Designing a nanobody against a mite cytochrome b5 domain

The target is a cytochrome b5 heme-binding domain-containing protein from Oppiidae, a family of mites. The site lies mostly on helices and loops, and it mixes hydrophobic side chains with polar ones.

The target sequence, which may be one domain of the protein: MSNNKSAKSYTIDEVAKHKTKDSLWIIISGEVFDVTKFVAKHPGGCDPIMNFAGKDATNAFVGTHSDNADKLKTQYKIGVIKKP

The starting binder, a 125-residue nanobody: DVQLVESGGGLVNPGGSLRLSCAASGRIPSYYFTGWFRQAPGKEREFVVAINSDGVTLDAVSLEGRFTISRDNAKNTVYLQINSLRPEDTAVYYCASFSFYSFLLGGGGLPGSYWGQGTLVTVSS

This is the structural model for those sequences.
């Protein structure tokens, strides 16, 4: 019955406020991911993710297998981008 | 099979420049990033820079733009230009090819990635 719940929605401007190692969100295919915990665990190895801090990272994730996408959603997804 | 072969390492003076090459044999998926990690003695491996086939680049913020990546599609080769070299740039530089998912999900492991053998860059008097 999870498909009856509304996902939390965010504007692009709201996501853009989360662009530091203390609070870091990215957008992948219209979905919002809070990856702050990843950055906290991997401070020296996480610099690639900073390229997309508060931004759309979809092009970096094109072609990824659905199993990896499901794992990413389970760990990090917090909502979706608000549609106009 | 994919193999990555680095070249261009060596001994350089402080303030100098060096160009590293990473030639790939075999097919790398177009969404993979190819680029560079480095490991100095006694330190953890750290990310430097990477580029995908569409020209999307990833840069390590801490490196102050002294490291420039480029790609030659005809040669299936990625280049790292290192300028204003400092003694702290001394490290083994590894070419790697990886998906961004494996980077994010695997931590330091990078499952499904390809790695070169490394090329040593020494910056000294």
């Amino acid at each position: 019955m999870s498909n009856n719940k509304s996902a939390k929605s965010y504007t692009i401007d709201e996501v853009a406020k989360h662009k530091t190692k203390d609070s870091l969100w990215i957008i992948i295919s219209g979905e919002v991911f809070d990856v702050t915990k990843f950055v906290a665990k991997h401070p020296g190895g996480c610099d690639p993710i900073m390229n997309f801090a508060g931004k759309d990272a979809t092009n970096a994730f094109v072609g990824t297998h659905s199993d990896n996408a499901d794992k990413l959603k389970t760990q990090y997804k917090i909502g979706v981008i608000k549609k106009p | 099979d994919v193999q990555l072969v680095e070249s261009g390492g060596g001994l350089v003076n402080p303030g100098g420049s060096l160009r590293l090459s990473c030639a790939a044999s075999g097919r790398i998926p177009s969404y993979y990033f190819t680029g560079w990690f480095r490991q100095a003695p006694g330190k953890e491996r750290e990310f430097v820079v990477a580029i995908n086939s569409d020209g999307v680049t990833l840069d390590a913020v801490s490196l102050e733009g002294r490291f420039t990546i480029s790609r030659d599609n005809a040669k299936n080769t990625v280049y790292l230009q290192i300028n204003s070299l400092r003694p702290e740039d001394t490290a083994v530089y590894y070419c790697a090819s990886f998906s961004f998912y494996s980077f994010l999900l695997g931590g330091g492991g990078l499952p499904g990635s390809y790695w070169g053998q490394g090329t040593l860059v020494t910056v000294s008097s």

All the structures and binding outcomes we discuss come from computation, and none has been measured. Residues are numbered sequentially along each chain, without an antibody scheme. Every mutation is in the binder, and each step is made on, and compared with, the best design so far, the incumbent.

Would you expect F103I, in CDR3, to help this binder engage the target? Yes, it should help, and it becomes the incumbent. Phenylalanine rests against target F38 and P48; isoleucine keeps both and also reaches I49. A branched aliphatic side chain seems to fit this hydrophobic patch better than a flat ring.

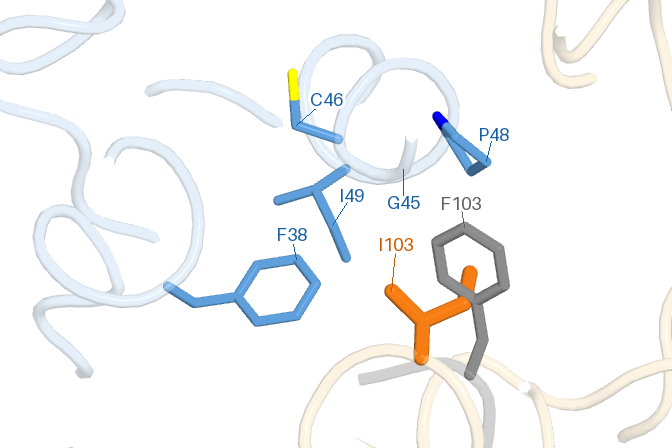
F103I, with the old side chain in gray, the new one in orange, and target residues including F38, P48 and I49 in blue. The close-ups each come from a single predicted structure, whose polar contacts are dashed; a bond that most other predictions lack is treated as absent in the text.

Can we make Y31M, N52L and F100V, one in each CDR, without worrying about losing binding? Yes, predicted binding holds steady, though the incumbent stays. M31 settles against target A60, which tyrosine only brushed, while L52 loses a faint contact with target N59. V100 keeps target A60 and F61 but gives up P48, I49 and F52. Gains may offset losses, but we cannot separate them.

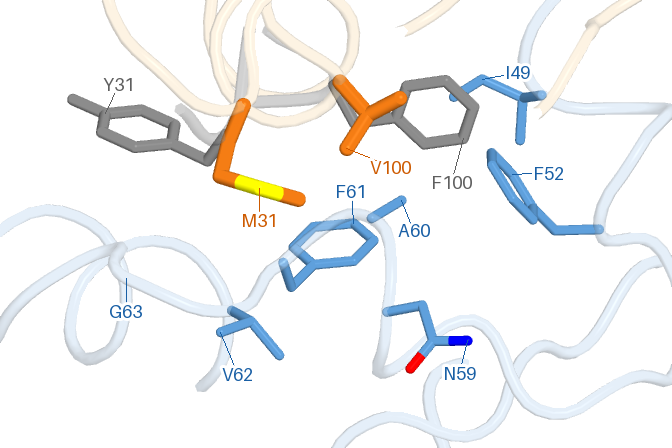
F100V and Y31M near target I49, F52, A60 and F61.

Is the I103P variant an upgrade or a downgrade? A predicted downgrade, so I103 stays. Isoleucine lies against target F38, P48 and I49, whereas the proline variant cannot be placed on the target with confidence. Proline restricts the backbone and may distort CDR3.

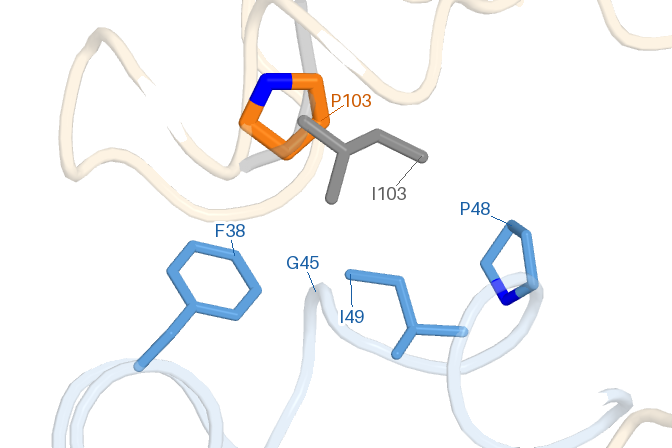
I103P with target F38, G45, P48 and I49.

What's the verdict on L58M, in CDR2? Neutral: modelled binding is about the same, and we keep leucine. Methionine preserves the contacts with target N51 and F52 and adds P48. Its greater flexibility may cancel the value of that extra reach.

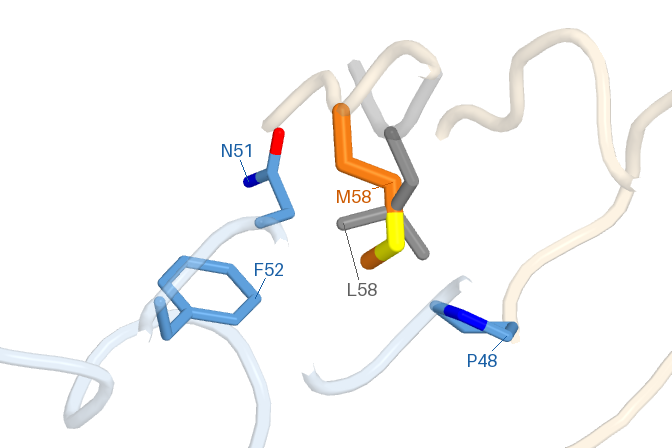
L58M beside target P48, N51 and F52.

Would L58W disrupt binding? No, predicted binding looks undisturbed, and the incumbent stands. Tryptophan retains target N51 and F52 and extends to A60, while binder Y31 picks up target T64. There is apparently room for a large ring here, but no reward for it.

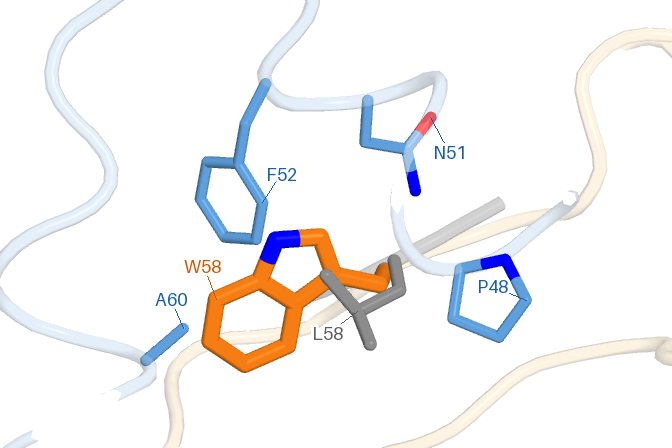
L58W beside target P48, N51, F52 and A60.

Would you expect Y31V and F33Y in CDR1, with L104V in CDR3, to help? No, they should hinder engagement, and they are dropped. V31 meets target V62, and position 33 keeps target A60. L104 nestles among target V35, F38, I49, F61 and L72, with a backbone hydrogen bond to Y76; valine touches only L72 and Y76. An underfilled pocket is a plausible cause, though the mutations are not tested separately.

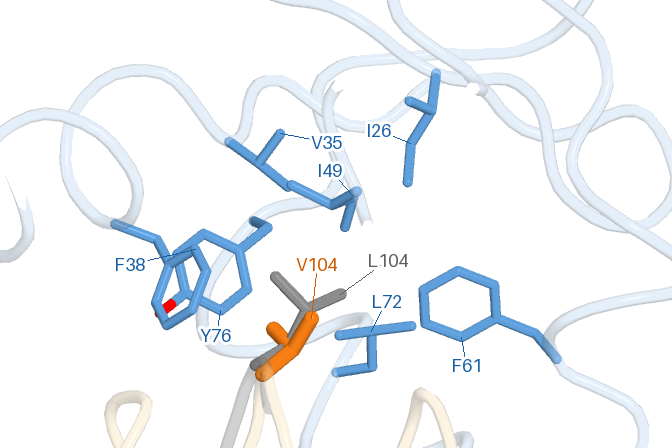
L104V among target V35, F38, I49, F61, L72 and Y76.

Can we introduce Y101T, in CDR3, without losing binding? Yes, binding is predicted to improve, and this becomes the incumbent. Tyrosine leans on target T64, N68 and L72. Threonine stays against T64 and N68 and adds a hydrogen bond to T64, suggesting that a short polar side chain suits this polar edge of the site.

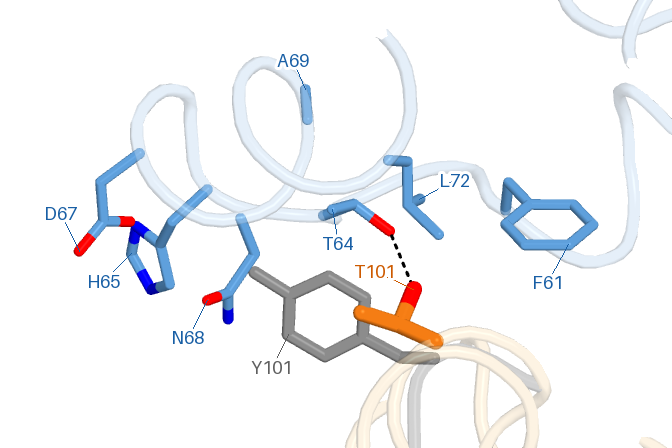
Y101T near target T64, N68 and L72.

Is the variant with D54N and V56I in CDR2 and S113A in CDR3 an upgrade or a downgrade? A computed upgrade, and all are carried forward. Isoleucine reaches target N59, where valine had no lasting contact; positions 54 and 113 have none before or after. Binder I103 has its contact with target I49 back, while binder F98, T101 and L104 lose packing against target P48, N68 and Y76, respectively. V56I is the tempting explanation, but removing the charge at 54 could matter too.

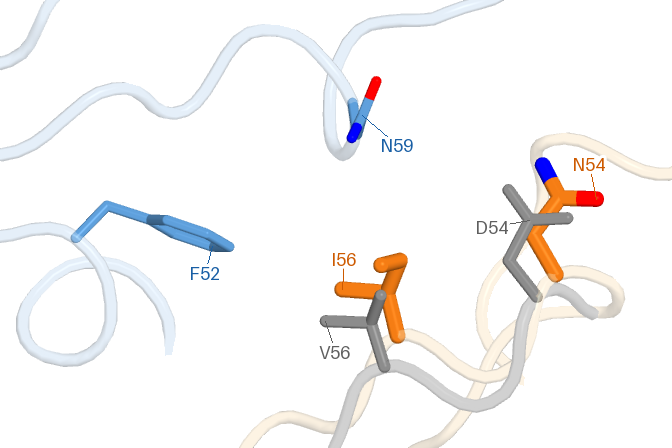
V56I and D54N with target F52 and N59.

What's the verdict on L58R? Unfavourable, with weaker predicted binding, so leucine remains. Arginine keeps target F52 but loses N51, although binder F98 and L104 recover target P48 and Y76. Since methionine and tryptophan are tolerated, charge beside a hydrophobic surface is a likelier problem than size.

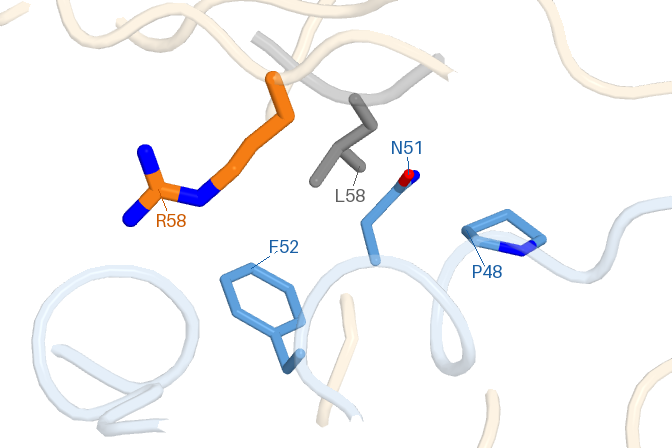
L58R beside target P48, N51 and F52.

Would T57P, in CDR2, disrupt binding? Yes, modelled binding is severely disrupted, and the mutation is discarded. Threonine only grazes target N51, and proline makes no stable contact, so the contacts hardly explain such a drop. Proline lacks a backbone amide hydrogen and may bend the stretch that positions binder I56, L58 and D59.

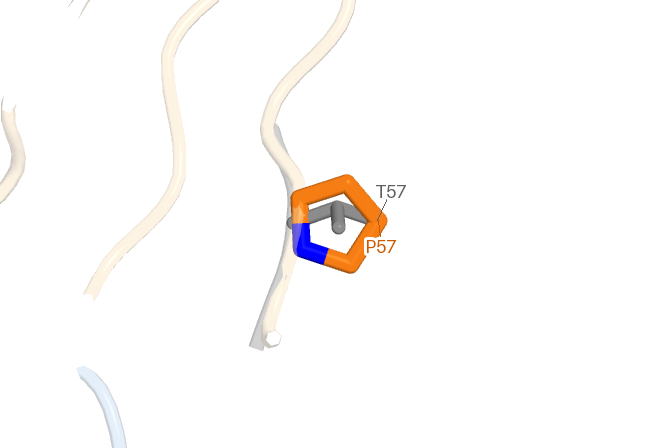
T57P, with no target residue close enough to be drawn.

Would you expect I56A and D59L in CDR2, with G107A in CDR3, to help? No, they should hinder engagement greatly, and the incumbent stays. A56 loses target N59, and binder I103 loses target I49, though binder L104 gains target Y76. The backbone hydrogen bonds from binder 59 to target N51 and from binder 107 to target H42 survive. Lost packing, the missing aspartate or strain from replacing glycine could each contribute.

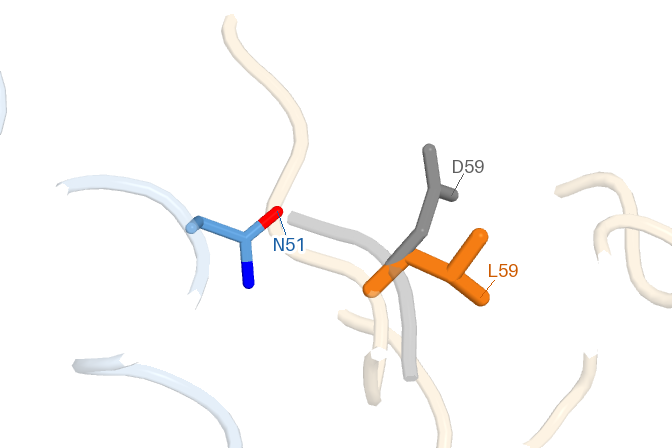
D59L with target N51.

Can we make I103V without worrying about binding? No, binding is expected to drop, so we keep isoleucine. Valine holds target F38 and I49 but lets go of P48, and binder T101 loses its packing against target T64. Branching alone seems insufficient: position 103 apparently needs isoleucine's length as well.

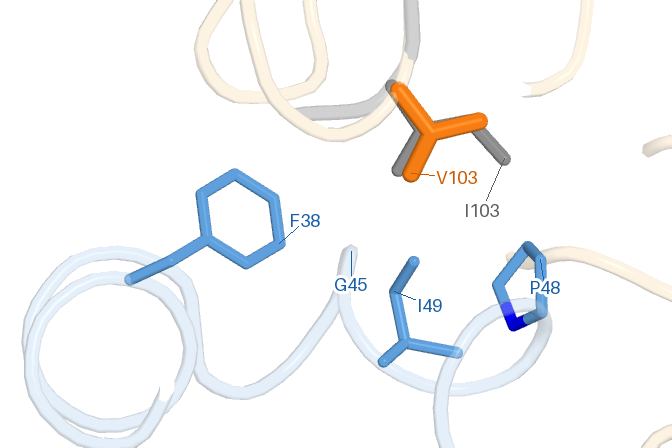
I103V with target F38, G45, P48 and I49.

Is N52P, in CDR2, an upgrade or a downgrade? A downgrade in predicted binding, and it is set aside. Asparagine's light touch on target N59 disappears. Binder T101 and I103 lose target L72 and I49, while binder F98 and L104 gain target P48 and Y76. These distant changes suggest that proline shifts how the whole binder sits.

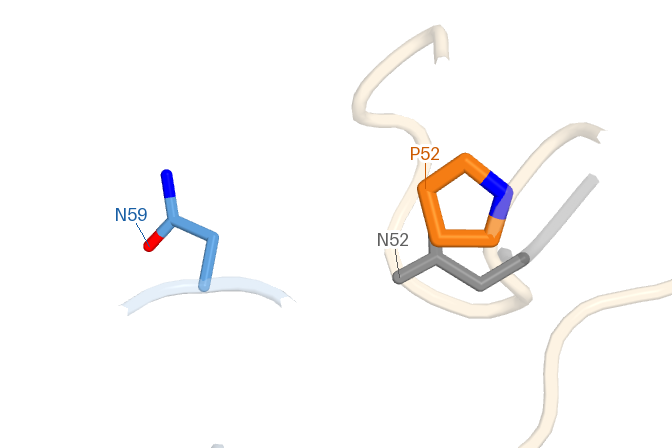
N52P near target N59.

What's the verdict on D59S? Unfavourable: computed binding weakens, and aspartate stays. The backbone hydrogen bond to target N51 persists, so the local contacts do not explain the result. Binder T101 does lose packing against target T64, and aspartate may help indirectly, through its charge or by supporting the binder's shape.

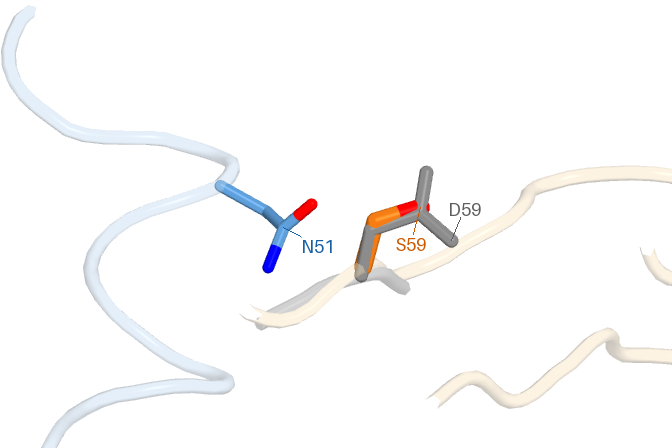
D59S with target N51.

Would F33V, in CDR1, disrupt binding? No, it enhances predicted binding and gives a new incumbent. Phenylalanine presses on target A60, which valine scarcely reaches. In the binder's framework, however, F37 now meets target P48, and F47 gains a backbone hydrogen bond to target D47 and contact with target N51, which binder L58 releases. Removing the ring may let the framework settle closer.

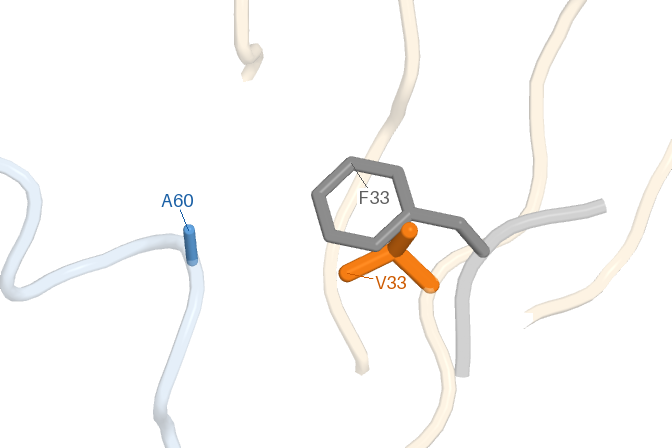
F33V near target A60.

Would you expect L104S to help this binder engage the target? No, it should hinder engagement severely, and leucine is retained. Leucine fills the hollow lined by target V35, F38, I49, F61, L72 and Y76; with serine, no reliable bound arrangement emerges. A small polar side chain probably leaves that greasy pocket empty, consistent with the setback for the variant containing L104V.

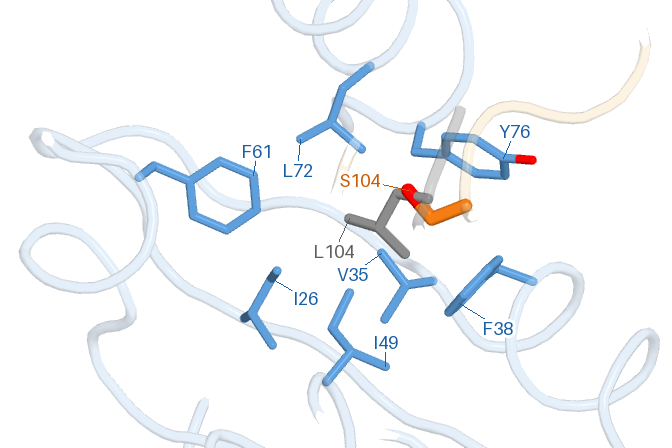
L104S among target V35, F38, I49, F61, L72 and Y76.

The best design overall carries F33V, D54N, V56I, Y101T, F103I and S113A. It is predicted to bind far better than the start, with a confidently modelled interface.

Its sequence: DVQLVESGGGLVNPGGSLRLSCAASGRIPSYYVTGWFRQAPGKEREFVVAINSNGITLDAVSLEGRFTISRDNAKNTVYLQINSLRPEDTAVYYCASFSFTSILLGGGGLPGAYWGQGTLVTVSS

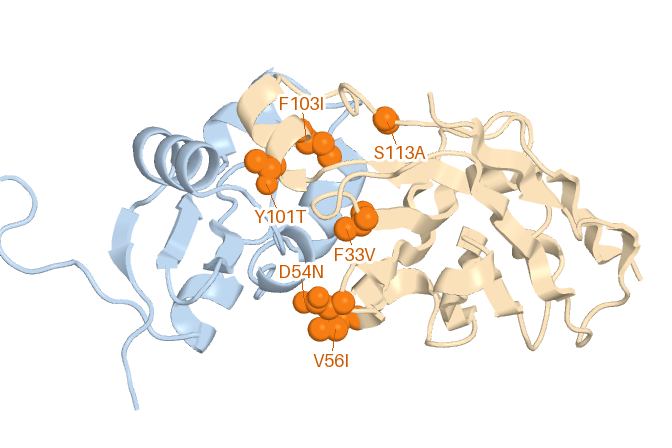
The whole final complex, with the target in pale blue, the binder in pale orange and the side chains that differ from the start as orange spheres.

So what does this target want from a binder? The predictions favour a hydrophobic CDR3 core, with leucine at 104 filling the pocket and isoleucine at 103 spanning target F38, P48 and I49. Binder F100 and L105 cover neighbouring surface, though valine at 100 is tolerated in one combination. At the edge, they favour threonine at 101, hydrogen bonded to target T64, while the backbones of binder G107 and G109 bond to target H42 and G45.

Outside CDR3, they favour a compact valine at 33, with the binder's framework F37 and F47 against target P48. In CDR2 they favour an uncharged, hydrophobic residue at 58, aspartate at 59, and asparagine at 52, which in the final model hydrogen bonds to the backbone of target N59. Isoleucine at 56 looks useful, but is tested only alongside other mutations. The choices to avoid are proline at binder positions 52, 57 or 103, arginine at 58, serine at 59, a shortened side chain at 103, and a small polar one at 104.